The starting design is an 80-residue minibinder that lays two helices against adenylate kinase from a Candidatus Daviesbacteria bacterium. Every structure and change in binding described here is computed rather than measured.

Target sequence: MSYRIFFIGVAGSGKGTQAKPLAQFLGIPYVGTGEILRSKASENSEEGLWIKDILDQGQLVPDEKMAQLVEKRLREKDCQNGFVLDGYPRTLNQIKLFDPRFSEVFYLELPDEEAIKRMQVRGRSDDNPETVAERIRLFHQETEPITDYYRKQGILHVIDGRPIVEVIQANIRGIL

Starting binder: HLSREERRAYLEGKLARLERQHESERKVYVDMYLRRAEAIANGRDSDPGAVTKEELDDQFEKPRPIFLRIRETRAQIAAL

Structure prediction before any mutation:
């Protein structure tokens, strides 16, 4: 059966640490929106330059364009037998524009205190406590409609993100 | 002809059995995965009795058919 998998998790939750080995194990591509956008921004084209400018200004690509790019990427031959997608959808509007029709969605859940701790250990220049707390608040606000949508479909799996990498991966694979 | 309520009860009983079977196989997989991961970390994954990659891969395939039947059964209940 085709695995069409989506990972949700706050920065520092380790979703990429789980998603990439899972994709490799299942023999399907890992697809990140960051990679899609960087690839498009590197093209010598009018659209590429426009996307590069948006990204350089720290802005979000409009939903219509993001949905278009994701749909185009997922229609490529390597995605025909499944994929692990990271970074899309971020809004219900994006789902309306293009629904990847996931088979499973994994939410790596962390208590806010643990997420703060992990982000501070990463040592990023914008890791002051107030900035980190605001990023976490925005994550929950943005994510709740998405998790509710997939919970109602019966494909959302909440995974404790606190254990070591191996335990999290084992729990994810045990669901599949 | 089963009534809607009789069919619901039948499907809910089937679902409960499938959920128990799935949970049993999932727990076996998680245990095997973690035991193999520890053995690899300690250089003992080739010892007699250690969980092999083939055994782990075979166990990976056991929960999935049950999970798919759970989803099918849930869809049948929702359609009543």
């Amino acid at each position: 059966m085709s695995y069409r998998i989506f990972f949700i998790g706050v920065a520092g939750s380790g979703k990429g640490t789980q998603a990439k080995p899972l994709a490799q194990f299942l023999g399907i591509p890992y697809v990140g929106t960051g990679e899609i956008l960087r690839s498009k921004a590197s093209e010598n084209s009018e659209e590429g330059l426009w996307i590069k400018d948006i990204l350089d200004q720290g802005q979000l690509v409009p939903d219509e364009k993001m949905a278009q790019l994701v749909e185009k990427r997922l229609r490529e031959k390597d995605c025909q037998n499944g994929f692990v997608l990271d970074g899309y959808p971020r809004t219900l509007n994006q789902i309306k524009l293009f629904d990847p029709r996931f088979s499973e969605v994994f939410y790596l859940e962390l208590p806010d205190e643990e997420a703060i701790k992990r982000m501070q250990v990463r040592g990023r220049s914008d890791d002051n406590p107030e900035t980190v707390a605001e990023r976490i608040r925005l994550f929950h606000q943005e994510t709740e409609p998405i998790t509710d949508y997939y919970r109602k479909q019966g494909i959302l799996h909440v995974i404790d993100g606190r254990p070591i990498v191996e335990v999290i991966q084992a729990n994810i694979r045990g669901i599949l | 002809h089963l009534s809607r309520e009789e069919r619901r009860a039948y499907l809910e009983g089937k679902l409960a059995r499938l959920e128990r079977q799935h949970e049993s196989e999932r727990k076996v997989y998680v245990d095997m995965y973690l035991r193999r991961a520890e053995a690899i970390a300690n250089g003992r994954d080739s010892d007699p009795g250690a969980v092999t990659k083939e055994e782990l891969d075979d166990q990976f395939e056991k929960p999935r058919p049950i999970f798919l039947r759970i989803r099918e059964t849930r869809a049948q209940i929702a359609a009543l």

On the binder's first helix, Arg26, Tyr29, Val30, Tyr33 and Leu34 follow the target's C-terminal helix between Glu166 and Ile175. On the second, Phe60 sits against the target's Phe25, Leu26, Arg173 and Leu176, while Arg64, Phe67, Leu68 and Arg71 face the target's N-terminus and the area around its Glu104. Each variant is made from the current lead, meaning the best design so far, and compared with it.

## Variant 1: R64P

Binder Arg64, which rests against the target's Met1 and Tyr3, becomes proline. Predicted affinity decreases sharply, and no reliable bound pose emerges. Proline removes a long side chain and a backbone hydrogen-bond donor, so it may both lose contact and distort the second helix.

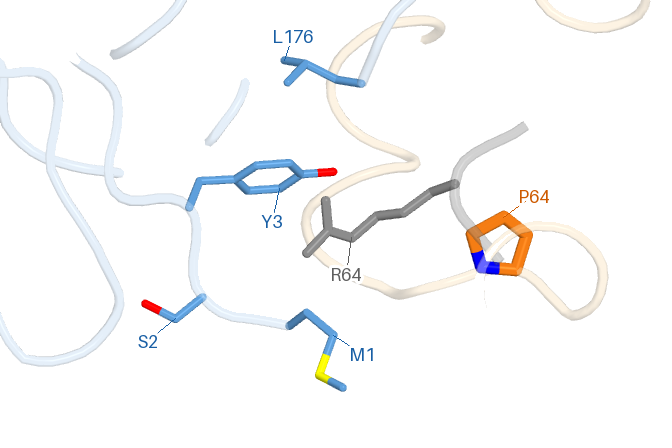
R64P overlaid on the earlier pose near target Met1, Ser2, Tyr3 and Leu176, with the old side chain gray, the new one orange and target residues blue. Here and below, any dashes link polar atoms that lie close in one sampled model; the text follows the consensus of the predictions, so the two can differ.

## Variant 2: S46G

Ser46 lies in a binder loop and has no consistent contact with the target. With glycine there, predicted binding is about the same, so the swap is not kept. Glycine makes no lasting contact either, which probably explains the indifference.

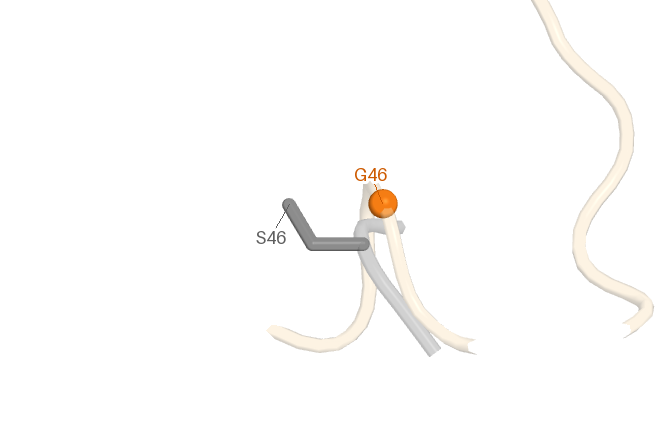
S46G, with no target residue near enough to draw.

## Variant 3: Y33F

This swap takes the hydroxyl off binder Tyr33, which lies against target Gln169, Ala170 and Arg173. The variant is predicted to bind worse, and its placement is uncertain. The hydroxyl may suit these partly polar neighbors, although no specific hydrogen bond accounts for the loss.

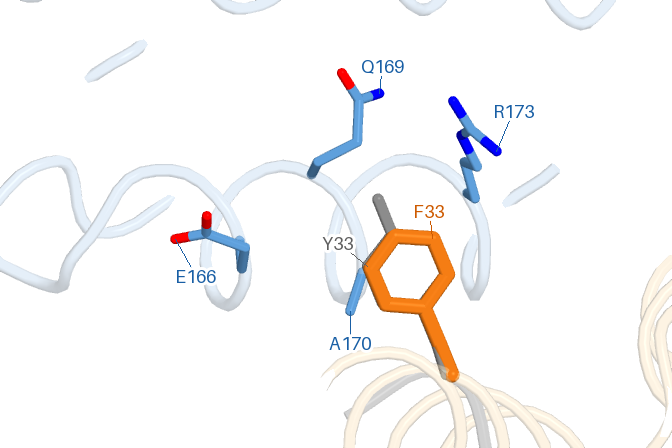
Y33F beside target Glu166, Gln169, Ala170 and Arg173.

## Variant 4: Y33F/L34I

The same swap is paired with isoleucine at binder Leu34, which touches target Glu166, Val167 and Ala170. A large decrease in predicted affinity follows, with no dependable pose. Isoleucine branches close to the backbone and favors helices less than leucine, which might compound the loss of the hydroxyl.

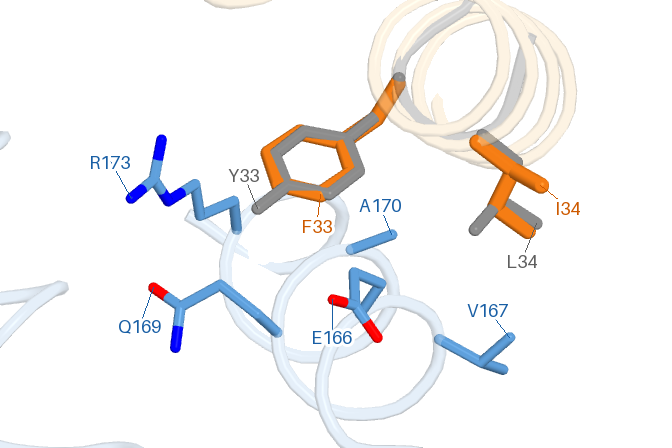
Y33F/L34I with target Glu166, Val167, Gln169, Ala170 and Arg173.

## Variant 5: H22L

Binder His22 only grazes target Gly174 and Ile175. Leucine here is predicted to bind worse, and the complex is no longer well defined. Such light contact hardly explains the result, but histidine can hydrogen-bond to exposed backbone at the end of a helix, and leucine cannot.

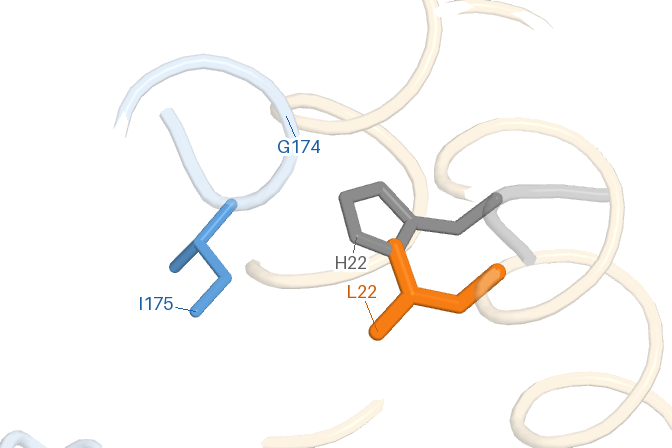
H22L next to target Gly174 and Ile175.

## Variant 6: R26L

Leucine replaces binder Arg26, which leans on target Gly174 and Ile175. Predicted affinity decreases steeply, leaving no trustworthy pose to inspect. The C-terminal end of a helix presents free carbonyls and a partial negative charge, so it plausibly prefers arginine to a shorter, nonpolar side chain.

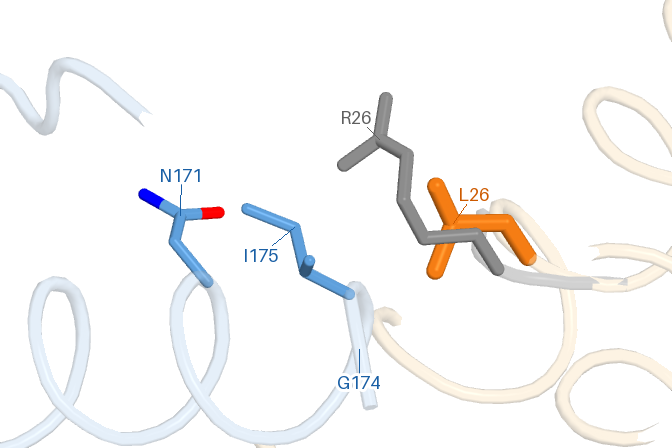
R26L superimposed on the earlier pose, with target Asn171, Gly174 and Ile175.

## Variant 7: Y29A

Binder Tyr29 covers target Arg173 and Gly174, and this swap trims it to alanine. The variant is predicted to bind much worse and cannot be placed with confidence. A methyl group probably leaves bare the surface that the ring covered.

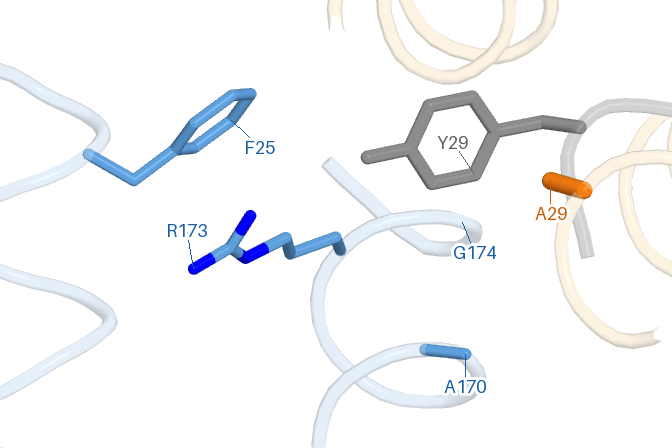
Y29A with target Phe25, Ala170, Arg173 and Gly174.

## Variant 8: F60W/R64L

Binder Phe60, nestled among target Phe25, Leu26, Arg173 and Leu176, grows to tryptophan, while Arg64, against target Met1 and Tyr3, becomes leucine. Predicted binding is far worse, with no clear docking arrangement. Tryptophan may be too bulky, or leucine a poor substitute for arginine, but the effects cannot be separated.

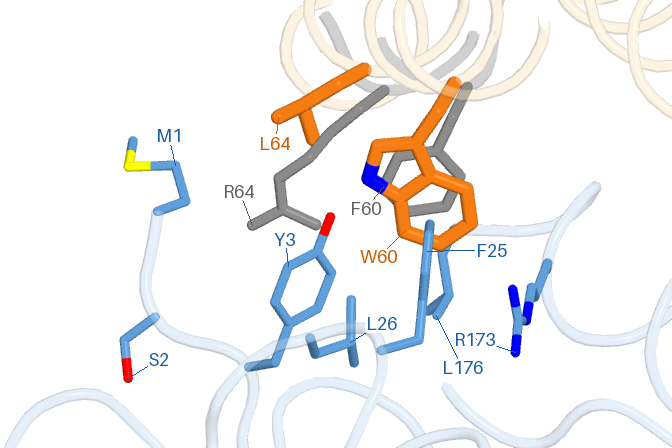
F60W/R64L laid over the earlier pose, with target residues including Met1, Tyr3, Phe25, Leu26, Arg173 and Leu176.

## Variant 9: R71S

Binder Arg71 forms a salt bridge with target Glu104. Changing it to serine decreases predicted affinity and leaves the pose in doubt. Serine is short, uncharged and a modest helix former, so it likely gives up the bridge without offering anything in exchange.

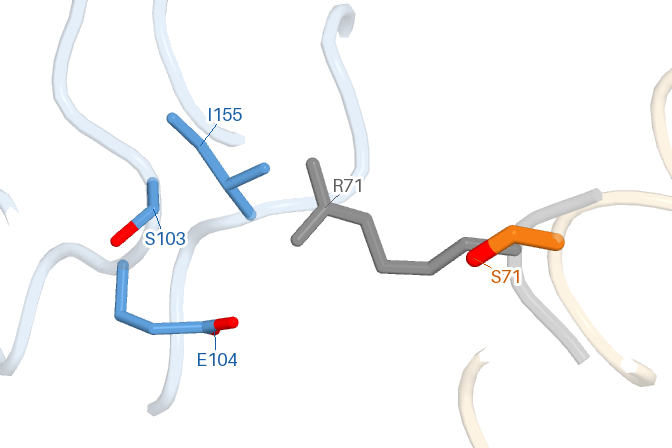
R71S near target Ser103, Glu104 and Ile155.

## Variant 10: R64Y

Tyrosine takes the place of binder Arg64 beside target Met1 and Tyr3. This variant is predicted to bind far worse, and no convincing pose appears. Tyrosine does not break helices as proline does, so arginine's charge or flexibility may matter in this design. The starting design is still the current lead.

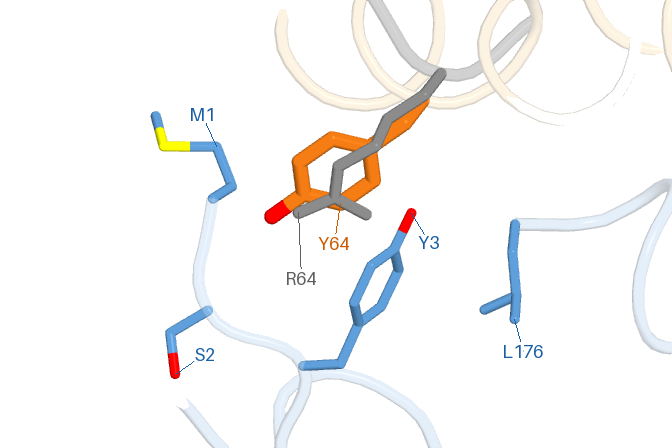
R64Y overlaid on the earlier pose, with target Met1, Ser2, Tyr3 and Leu176.

## Variant 11: F67M

Binder Phe67, which presses on target Glu104 and His157, becomes methionine. Predicted affinity increases, making this the current lead. Met67 has no persistent target contact, so the contacts do not explain the gain. Perhaps the rigid ring fits awkwardly in this arrangement and a flexible chain lets the helix settle.

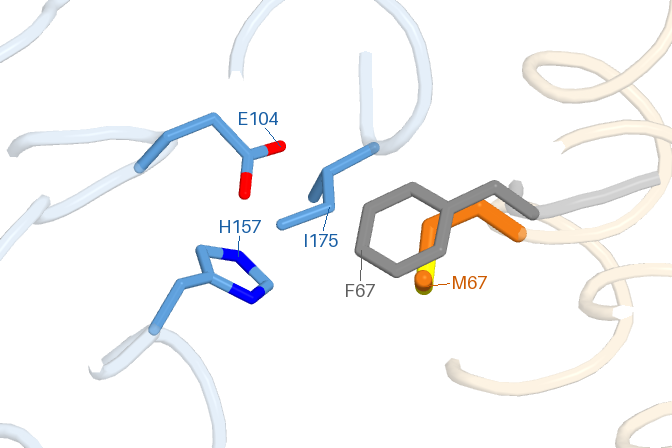
F67M with target Glu104, His157 and Ile175.

## Variant 12: G13A

Gly13, in the binder's first helix, has no regular partner on the target. Alanine leaves predicted affinity essentially unchanged and is not carried forward. It also stays out of the interface, and any helix stabilization it brings seems to matter little.

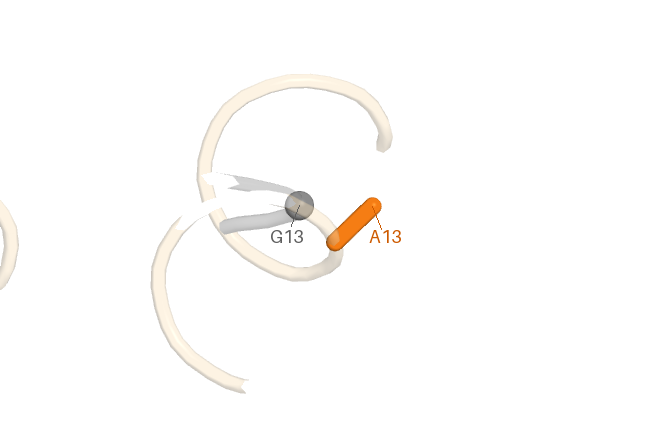
G13A, with no target residue within drawing range.

## Variant 13: P63G

Binder Pro63 sits within the second helix, just brushing target Gly174 and Leu176. The glycine variant is predicted to bind better and becomes the current lead, keeping F67M. Gly63 only skims target Leu176, but binder Tyr33 now also reaches target Glu166. Removing the proline ring may relieve strain or crowding and let the binder reseat.

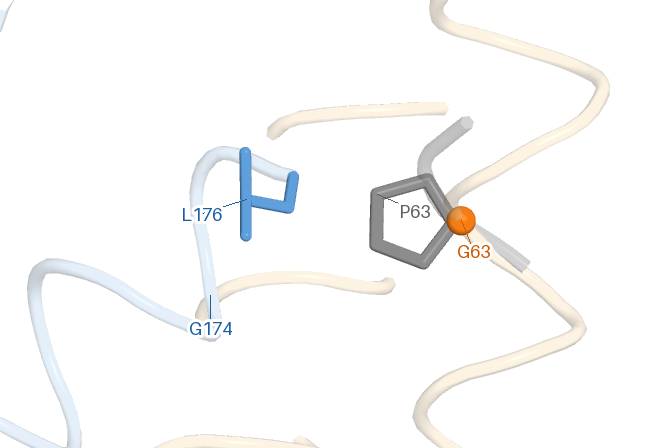
P63G beside target Gly174 and Leu176.

## Variant 14: M67F/L68F

Binder Met67, now in faint contact with target Ile175 and Leu176, returns to phenylalanine, and Leu68, which rests on target Met1, also becomes phenylalanine. Predicted affinity increases greatly, and this variant takes over as the current lead.

Phe67 now lies against target Tyr3, Glu104 and Leu176, while Phe68 spreads over target Met1, Ser2 and Tyr3. The polar contacts shift too. Binder His22 moves its hydrogen bond from the backbone of target Ile175 to that of Leu176. Binder Tyr29 leaves target Gly174 and gains a hydrogen bond to Arg173, and binder Arg71 trades its salt bridge with target Glu104 for a hydrogen bond to the Ser2 backbone.

The paired rings probably cover the patch where the target's termini meet more fully. Since methionine was favored at 67 earlier, the value of that ring seems to depend on its neighbors, possibly Gly63, Phe68 or both. Neither swap can be credited alone.

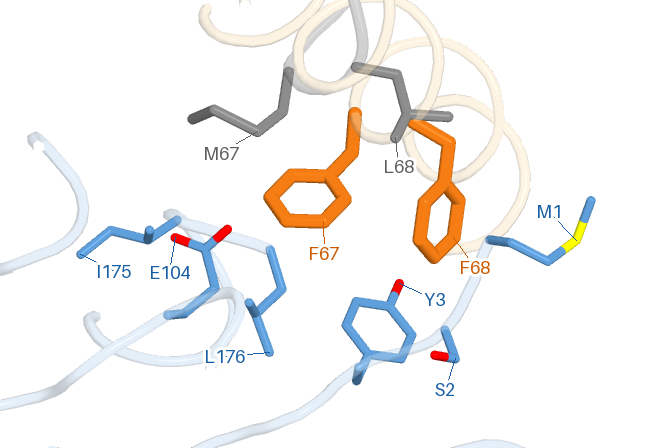
M67F/L68F with target Met1, Ser2, Tyr3, Glu104, Ile175 and Leu176.

## Variant 15: L34I

Binder Leu34, now touching target Val167 and Ala170, is swapped for isoleucine on its own. Predicted binding holds about level, and leucine stays. Isoleucine meets the same target residues, suggesting that either shape fits. The large drop with Y33F/L34I may therefore reflect that combination or the earlier background.

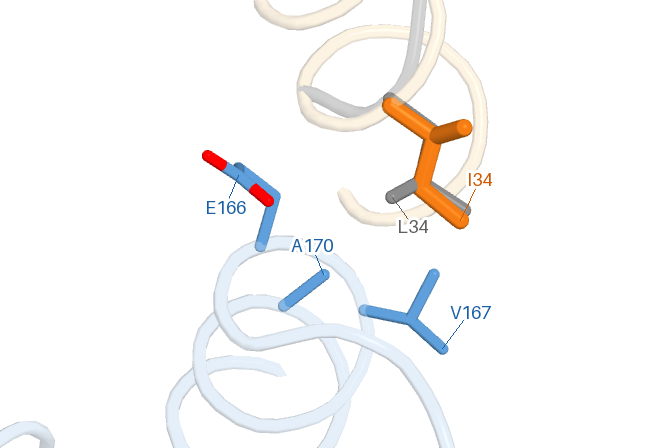
L34I against target Glu166, Val167 and Ala170.

## Variant 16: F60M

Methionine replaces binder Phe60 amid target Phe25, Leu26, Arg173 and Leu176. The result is a large decrease in predicted affinity and no credible pose. Hydrophobicity alone appears insufficient here. A site that favors the size and flat shape of phenylalanine would fit both this result and the tryptophan-containing variant.

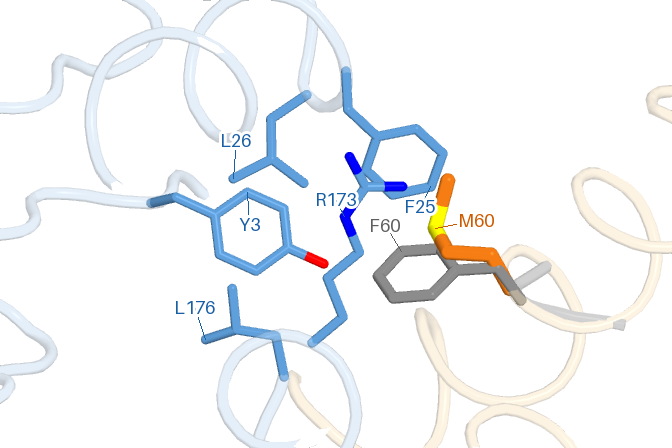
F60M superimposed on the earlier pose, with target Tyr3, Phe25, Leu26, Arg173 and Leu176.

## Variant 17: R71V

Binder Arg71, now hydrogen-bonded to the backbone of target Ser2, becomes valine. Predicted affinity is about the same, so the current lead stands. Val71 contacts target Met1, binder Arg64 settles against target Tyr3, and binder Arg74 forms a salt bridge with target Glu104. These contacts may offset the loss. The serine swap differed in both side chain and background, removing a salt bridge that Arg71 no longer makes.

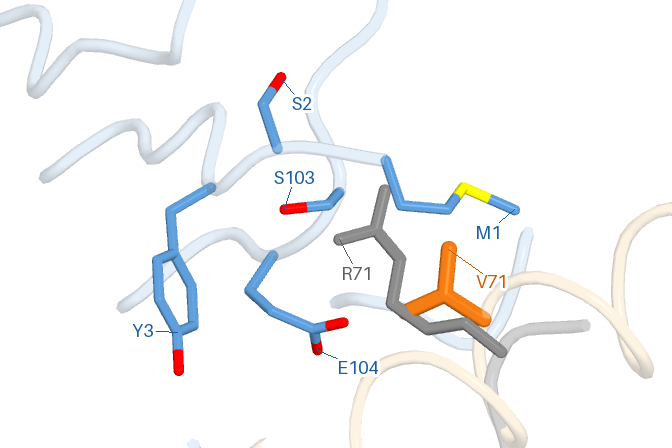
R71V with target Met1, Ser2, Tyr3, Ser103 and Glu104.

## The best design and what this target favors

The best design overall is variant 14, predicted to bind far better than the start and with a confidently modelled interface. Because position 67 returns to phenylalanine, its net change is just P63G/L68F.

Final binder: HLSREERRAYLEGKLARLERQHESERKVYVDMYLRRAEAIANGRDSDPGAVTKEELDDQFEKGRPIFFRIRETRAQIAAL

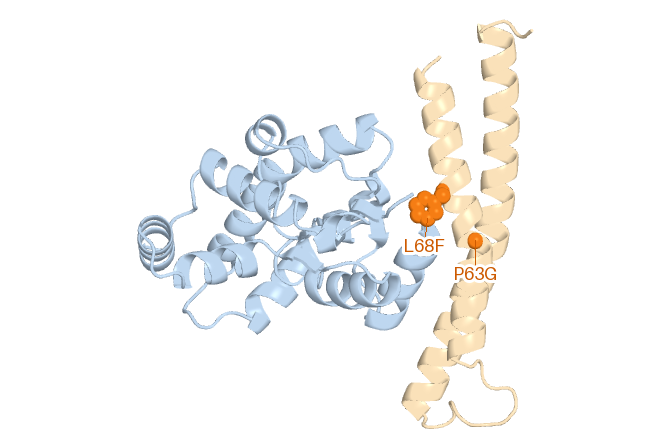
The final complex, with the target pale blue, the binder pale orange and the side chains that differ from the start as orange spheres.

The predictions favor a binder that follows the target's C-terminal helix and covers the neighboring N-terminus. On the binder's first helix, that means hydrogen-bond donors at His22 and Arg26, both reaching the backbone of target Leu176, and tyrosines at 29 and 33 around target Arg173. Binder Val30, Leu34 and Ala37 add nonpolar contact along target Glu166 to Ala170, and isoleucine is tolerated at 34 in the final design.

On the second helix, the predictions favor phenylalanine at 60 against target Phe25 and Leu26, glycine over proline at 63, and phenylalanines together at 67 and 68 around target Tyr3. In that setting, position 71 accepts arginine or valine.

They disfavor leucine at binder positions 22 and 26, losing the ring at 29 or the hydroxyl at 33, and methionine at 60. Serine at 71 and every variant replacing Arg64 also lower predicted affinity in the starting design, so Arg64 is best kept, even though it is not a main contact in the final model.